# Substitutions in a minibinder against a DUF7448 domain-containing protein

A lysine sat at the heart of the binding site on this DUF7448 domain-containing protein, on a face built mostly of strands, with valines, aromatic rings and acidic side chains around it. Every structure and binding outcome described here came from computational prediction, and none was measured.

Target sequence: MPYENQRELPVLIGQVLAEVTATGDRIDFKTTDGKQYCMLHNQDCCESVSIESIVGDLNDLIGEPILVAEEVSSEGEPPPASEGSEWGGPESFTWTFYKLATRKGYVDIRWYGSSNGYYSESVDFYEILPEA

Starting 80-residue binder: SLDEYEAAIAAYVDRVAEEEGFSEEARHLIRFAMYTIVTRAIYQDEDFPDYDEMSDDELEDLYDEALEYLEDRGLDELLN

Predicted complex (target, then binder):
Amino acid sequence: MPYENQRELPVLIGQVLAEVTATGDRIDFKTTDGKQYCMLHNQDCCESVSIESIVGDLNDLIGEPILVAEEVSSEGEPPPASEGSEWGGPESFTWTFYKLATRKGYVDIRWYGSSNGYYSESVDFYEILPEA
Amino acid sequence: SLDEYEAAIAAYVDRVAEEEGFSEEARHLIRFAMYTIVTRAIYQDEDFPDYDEMSDDELEDLYDEALEYLEDRGLDELLN
Repeated sequence: MPYENQRELPVLIGQVLAEVTATGDRIDFKTTDGKQYCMLHNQDCCESVSIESIVGDLNDLIGEPILVAEEVSSEGEPPPASEGSEWGGPESFTWTFYKLATRKGYVDIRWYGSSNGYYSESVDFYEILPEA
Repeated sequence: SLDEYEAAIAAYVDRVAEEEGFSEEARHLIRFAMYTIVTRAIYQDEDFPDYDEMSDDELEDLYDEALEYLEDRGLDELLN
């Protein structure tokens, strides 16, 4: 996806979703007025970034205006290495949480990324623009 | 461990909602706000109690912060 199509998650606030579809490590959003968005990780090489879990019911995001849309990201060192670890150093880990709410309920889309520290572990959010 | 924090929050909100008479919509929003605050504290703050170390006083403080969270976003009217 072109980076100029990247959006911040709060652009969803006030919009009414008609469809929300999770397929593998990708979530697609379609609004009632025909806009489309997706979230996914654009693979660079050797990182691992995937949806660890989705808490809540995605259907609760449909049919009512989005009231809150927040991204919470962690960056930093992993938990302390267990005693006896031979490598002794941290690997890179990133949690990204997308938190969305309507009057019907809320969801937390939990992404987990890991790498040797040289690759992006981020999740991207794009608007899918109509094209010919 | 976020699941364990969310479970503790849900239990607390259920108790408060029985006392205050909150609607299901209000319960969802309060839980969402508390859960979001905890998520930020755990993954963006250096110090935060473990889920089994959260006292009733700490849960009440978190609840008060959640009400402010909702008010700051213009959502406090949905709690009526």

The binder laid its second helix across the strands and over that lysine, the target's K99, with other helices contributing from the sides. Each round made substitutions in the incumbent, the best design so far, and was compared with it.

## Round 1: F to V at position 32, D to A at position 61

The binder's F32, in helix 2, lay against the target's V68, K99, L100, A101 and Y106, while D61, in helix 3, had no lasting target contact. The pair ranked higher and became the incumbent. V32 kept V68, A101 and Y106, A61 stayed clear of the target, and the binder's E6 gained a salt bridge to the target's R110. A smaller side chain may have seated the helix better, but neither substitution was tested alone.

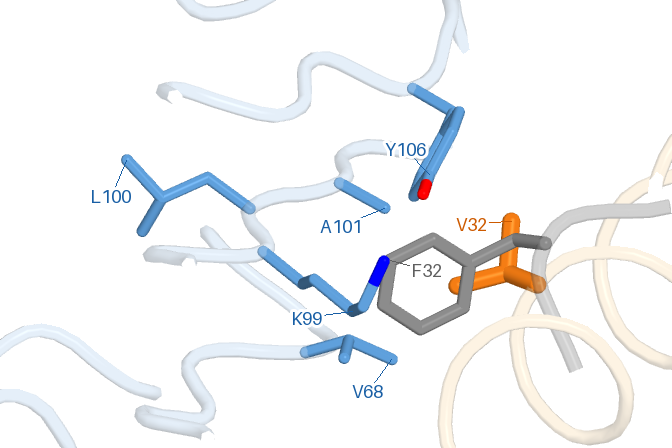
F to V at position 32 near the target's V68, A101 and Y106, with the old side chain gray, the new one orange and target residues blue. Only one of the repeated predictions is pictured each time, with dashes for its possible hydrogen bonds; the text counts only contacts that most of the models share.

## Round 2: Y to R at position 43

The binder's Y43, late in helix 2, rested on the target's S74, W95 and F97. With arginine, the design was predicted to bind far worse and could not be placed reliably. This aromatic patch probably suited a ring better than a flexible, charged chain.

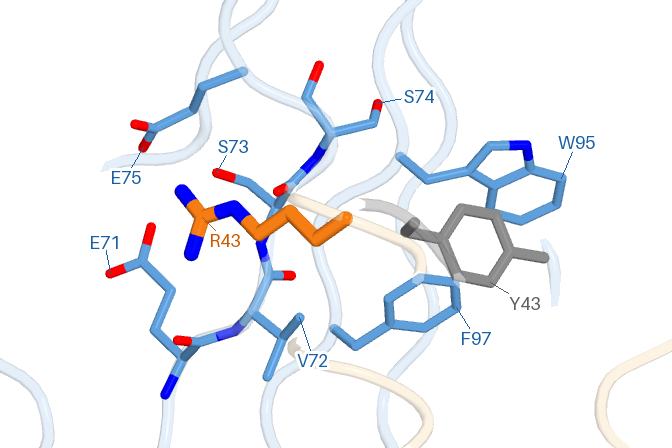
Y to R at position 43, overlaid on the earlier pose near the target's S74, W95 and F97.

## Round 3: L to F at position 29

The binder's L29, early in helix 2, only grazed the target's L67. The predicted effect of phenylalanine was positive, and it was carried forward. F29 reached the target's L67, V68, T102 and R103, suggesting that the ring covered surface leucine had left open. The binder's E6 also gained a salt bridge to the target's K99.

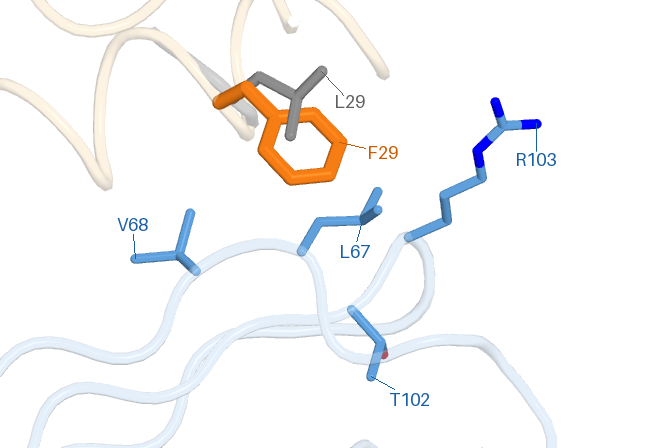
L to F at position 29 beside the target's L67, V68, T102 and R103.

## Round 4: Y to R at position 43

Arginine was tried in the new incumbent, where Y43 still met the target's S74, W95 and F97. The variant ranked far lower. The binder shifted, leaving R43 just brushing the target's K104, which again suggested that tyrosine helped anchor the pose.

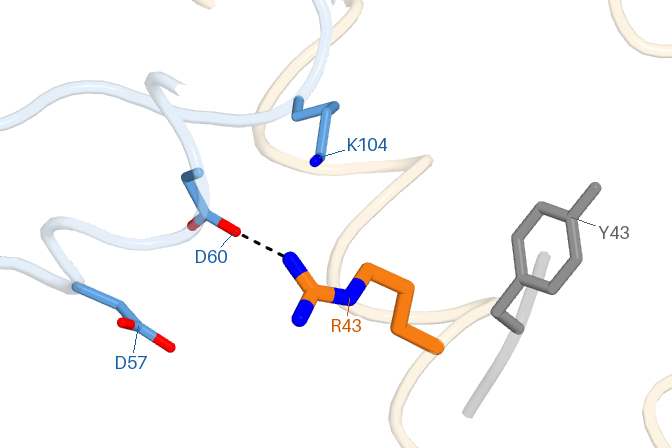
Y to R at position 43, with the old binder overlaid on the new pose, near the target's D57, D60 and K104.

## Round 5: T to M at position 39

The binder's T39, in helix 2, nestled among the target's V72, F97 and K99 and hydrogen-bonded to the lysine. Methionine had a strongly negative predicted effect, and no dependable pose emerged. It lacked the hydroxyl and may have been too long for the space.

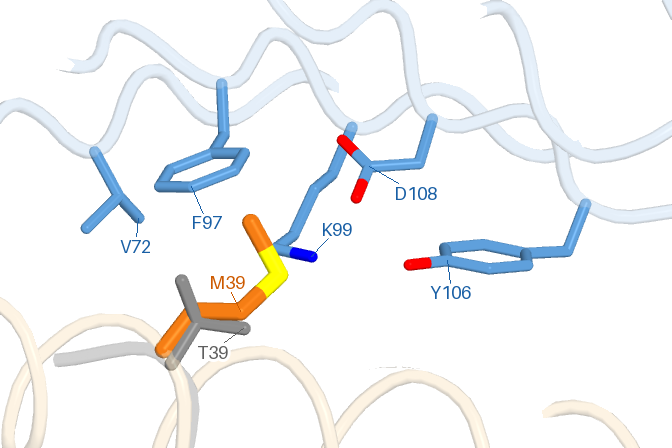
T to M at position 39, overlaid on the earlier pose near the target's V72, F97 and K99.

## Round 6: F to E at position 29

The binder's F29 covered the target's L67, V68, T102 and R103. The glutamate version ranked far below the incumbent, with its placement uncertain. Despite the nearby arginine, this patch seemed to call for nonpolar bulk.

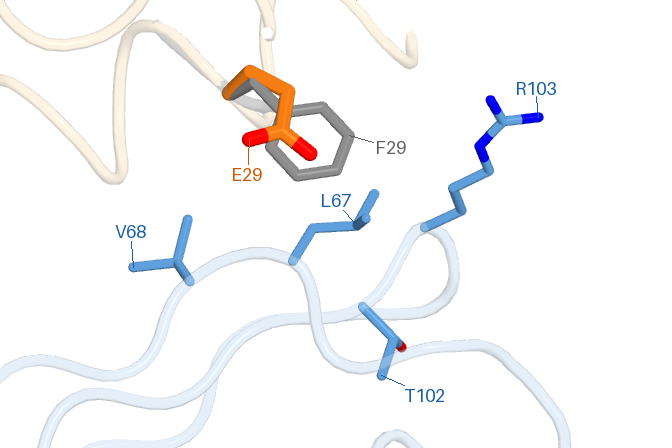
F to E at position 29, overlaid on the earlier pose by the target's L67, V68, T102 and R103.

## Round 7: R to Y at position 31, T to I at position 36

In the binder's helix 2, R31 had no persistent target contact, and T36 touched the target's E70 and K99. Together the substitutions were predicted to bind worse. Y31 met and hydrogen-bonded to the target's Y106, and I36 kept threonine's partners, but the binder's E6 lost its bridge to K99. Added contacts did not ensure a better rank, and the cost could not be assigned to either substitution.

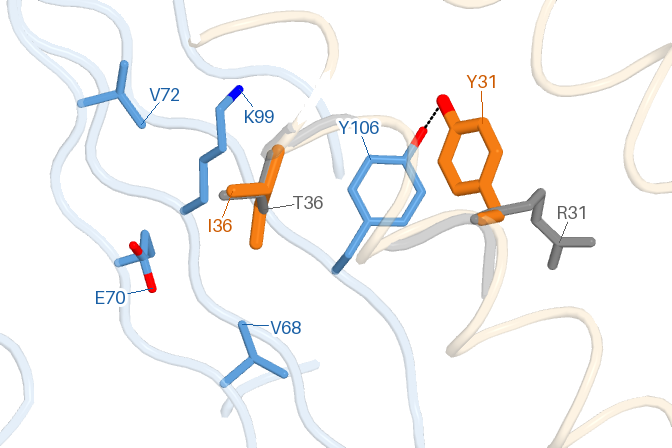
R to Y at position 31 and T to I at position 36, with the target's E70, K99 and Y106.

## Round 8: V to L at position 32, R to Q at position 73

The binder's V32 touched the target's V68, A101 and Y106, and its R73, in helix 3, formed a salt bridge with the target's E70. This combination ranked far lower. L32 lost A101, and neutral Q73 made no lasting contact. A poorer fit, the missing charge pair or both could have been responsible.

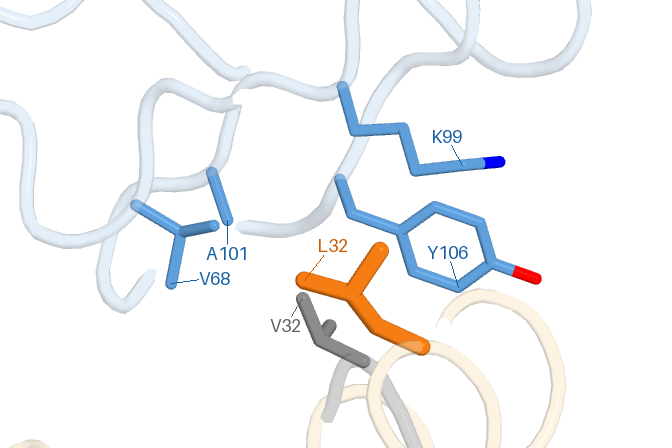
V to L at position 32 among the target's V68, K99, A101 and Y106.

## Round 9: E to K at position 6, H to Y at position 28

The binder's E6, in helix 1, bridged to the target's K99 and R110 and hydrogen-bonded to Y106, though it lay near the acidic D108. Its H28, in helix 2, bonded to the target's T102 backbone and touched R103, G105 and Y106. The predicted effect was strongly negative. K6 lost the bridges and faced R110 with a like charge, a plausible penalty. Y28 added backbone hydrogen bonds to G105 and Y106, but its share in the result was unresolved.

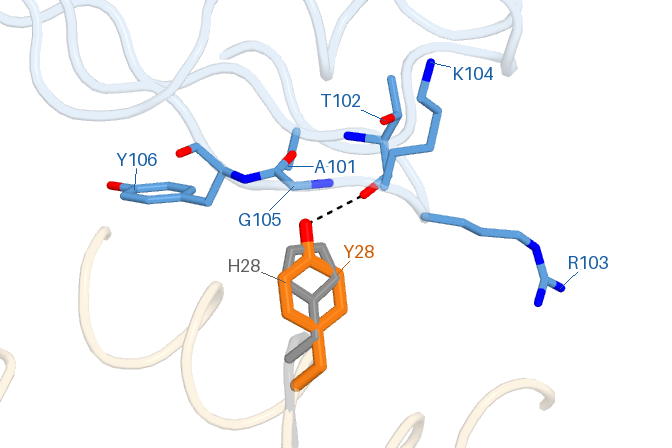
H to Y at position 28 beside the target's T102, R103, G105 and Y106.

## Round 10: T to D at position 39

The binder's T39 touched the target's V72 and F97 and hydrogen-bonded to K99. Aspartate was predicted to bind far worse. D39 formed a salt bridge with K99, but lost V72 and sat close to the target's D108, while the binder's L2 and D3 lost their hold on the target's R110. Repulsion and lost nonpolar contact probably outweighed the new bridge.

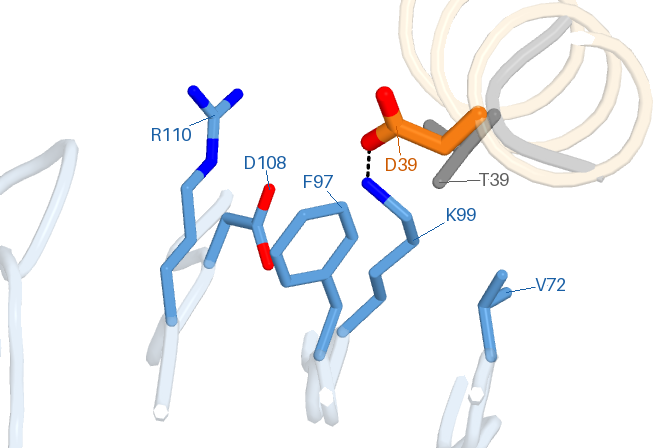
T to D at position 39 near the target's V72, F97, K99 and D108.

## Round 11: L to I at position 2, H to V at position 28

The binder's L2, in helix 1, leaned on the target's F97 and R110, and its H28 lay along the stretch from T102 to Y106. The double substitution ranked far lower. I2 kept only R110, and V28 only G105. Both new side chains branched close to the backbone, which may have limited their reach or weakened their helices, but their effects were not separated.

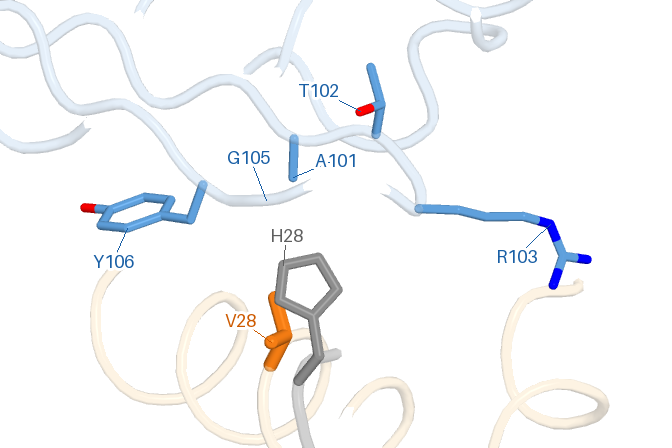
H to V at position 28 near the target's T102, R103, G105 and Y106.

## Round 12: R to K at position 40

The binder's R40, in helix 2, paired with the target's E70 and lay against V72. Lysine ranked about level, so the incumbent stayed. K40 preserved both interactions, suggesting that either long, positive side chain could serve.

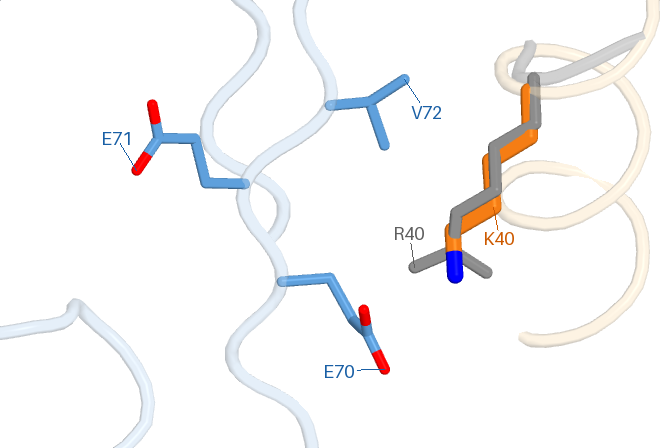
R to K at position 40 beside the target's E70 and V72.

## Round 13: H to Y at position 28

This time only H28 changed, the binder residue that bonded to the target's T102 backbone and touched R103, G105 and Y106. The design ranked lower. Y28 kept those partners and added backbone hydrogen bonds, yet the binder's E6, E25 and F29 lost contacts with the target's K99, R103 and V68, respectively. The larger ring may have disturbed the surrounding fit. The drop was smaller than in round 9, implying that K6 had added a cost there.

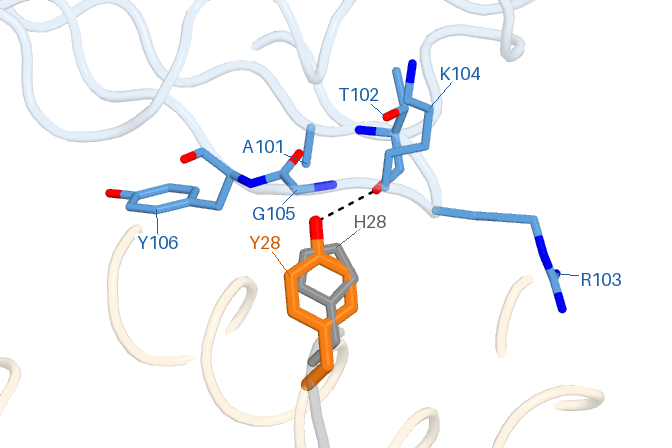
H to Y at position 28 with the target's T102, R103, G105 and Y106.

## Round 14: T to E at position 39

Glutamate replaced the binder's T39, which sat among the target's V72, F97 and K99. Predicted binding was far worse. Like aspartate, E39 bridged to K99, lost V72 and came near the target's D108. Taken with methionine, this suggested a snug site suited to a small, uncharged residue.

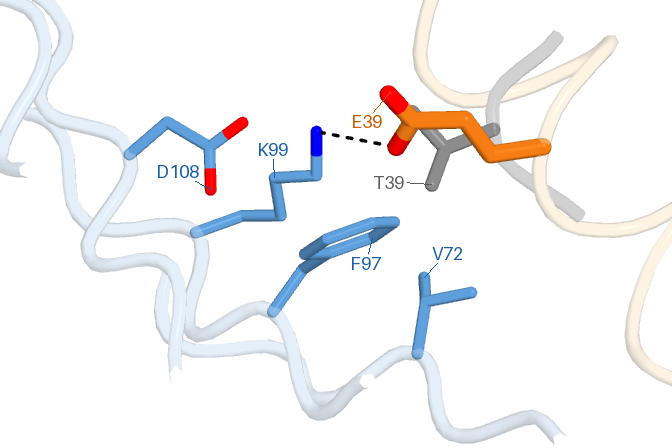
T to E at position 39 among the target's V72, F97, K99 and D108.

## Round 15: D to G at position 45

The binder's D45, in the loop after helix 2, had no regular partner on the target. Glycine ranked higher and joined the incumbent. G45 made no contact either, but the binder's Y43 gained a backbone-to-backbone hydrogen bond with the target's E75, and its Q44 settled against the target's V72 and E75. Glycine's flexibility may have let its neighbors approach, and removing a negative charge may also have helped.

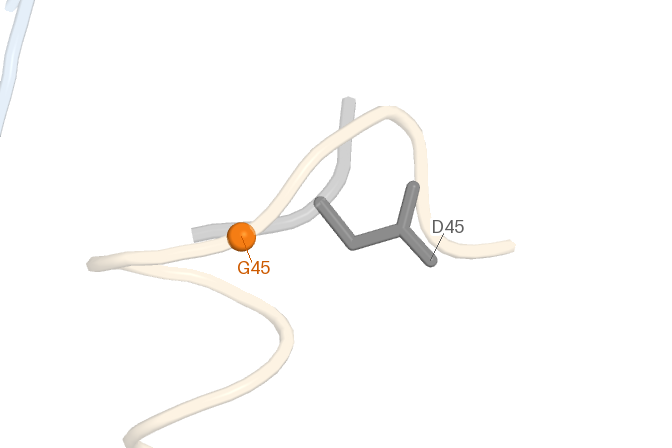
D to G at position 45, with no target residue close enough to draw.

## Round 16: A to L at position 8

The binder's A8, in helix 1, did not engage the target. The predicted effect of leucine was neutral, and it was not kept. L8 also stayed off the interface, so its extra bulk apparently had little to offer.

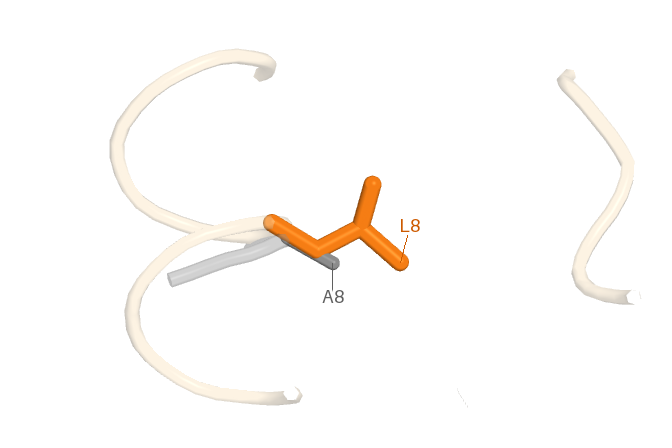
A to L at position 8, with no target residue near enough to show.

## Round 17: H to L at position 28

In this incumbent, the binder's H28 bonded to the target's T102 backbone and touched G105 and Y106. Leucine ranked about the same, leaving histidine in place. L28 kept only G105, while the binder's F29 gained the target's A101. Histidine's hydrogen bond therefore seemed dispensable, and its loss alone was unlikely to explain round 11.

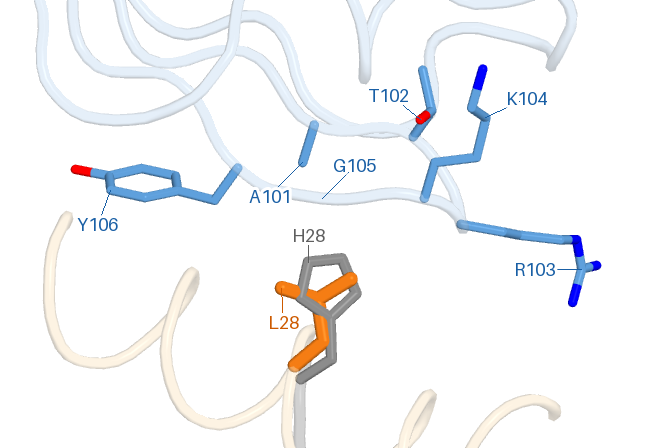
H to L at position 28 near the target's A101, T102, G105 and Y106.

## Round 18: E to D at position 6

The binder's E6 reached the target's K99, R110 and Y106. With aspartate, the design was predicted to bind far worse. D6 kept the hydrogen bond to Y106 but neither salt bridge, so the same charge on a shorter side chain apparently fell short.

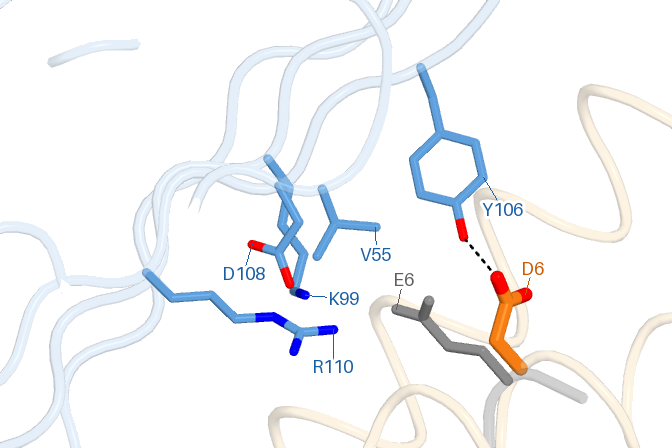
E to D at position 6 near the target's K99, Y106, D108 and R110.

## Round 19: E to R at position 25

The binder's E25, early in helix 2, formed a salt bridge with the target's R103. Reversing the charge had a strongly negative predicted effect. The pose moved, R25 bonded to the target's R103 and K104 backbone, and the binder's D3 and E6 lost their respective bridges to R110 and K99. Repulsion from this basic loop may have displaced the binder.

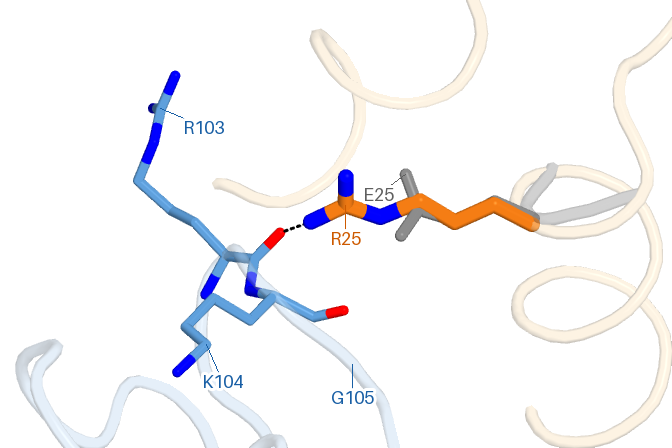
E to R at position 25, with the old binder overlaid on the new pose, by the target's R103, K104 and G105.

## What the predictions favor against this target

The best design came from round 15 and carried L to F at position 29, F to V at position 32, D to G at position 45 and D to A at position 61. It ranked far above the start, with a confidently predicted interface.

Final sequence: SLDEYEAAIAAYVDRVAEEEGFSEEARHFIRVAMYTIVTRAIYQGEDFPDYDEMSDDELEALYDEALEYLEDRGLDELLN

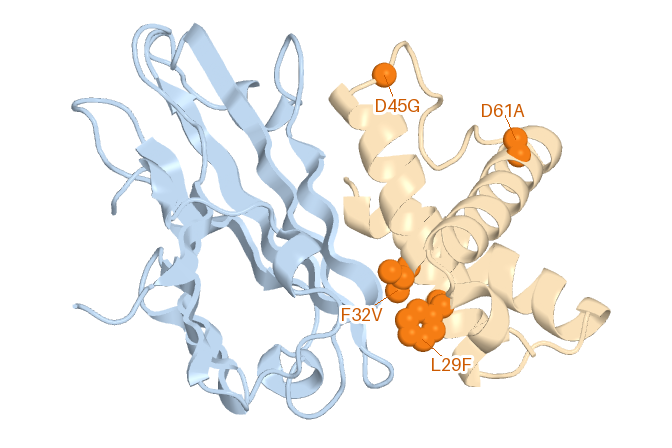
The final complex, with the target pale blue, the binder pale orange and side chains differing from the start as orange spheres.

Along the binder's helix 2, the predictions favored phenylalanine at 29 over the target's L67, small, uncharged threonine at 39 against V72, F97 and K99, and tyrosine at 43 on W95 and F97. Valine at 32 suited the target's V68, A101 and Y106, though it was only tested alongside another substitution. Just past the helix, glycine was preferred at 45.

Around this core, they favored glutamate at binder position 6, long enough to reach the target's K99 and R110, and glutamate at 25 facing R103. Arginine or lysine at 40 paired with the target's E70, and position 28 accepted histidine or leucine. Support for the binder's L2 and R73 came only from paired substitutions.

The predictions argued against glutamate at 29, arginine at 25 or 43, tyrosine at 28, aspartate or lysine at 6, and longer or acidic side chains at 39, even ones that formed a salt bridge with the target's K99.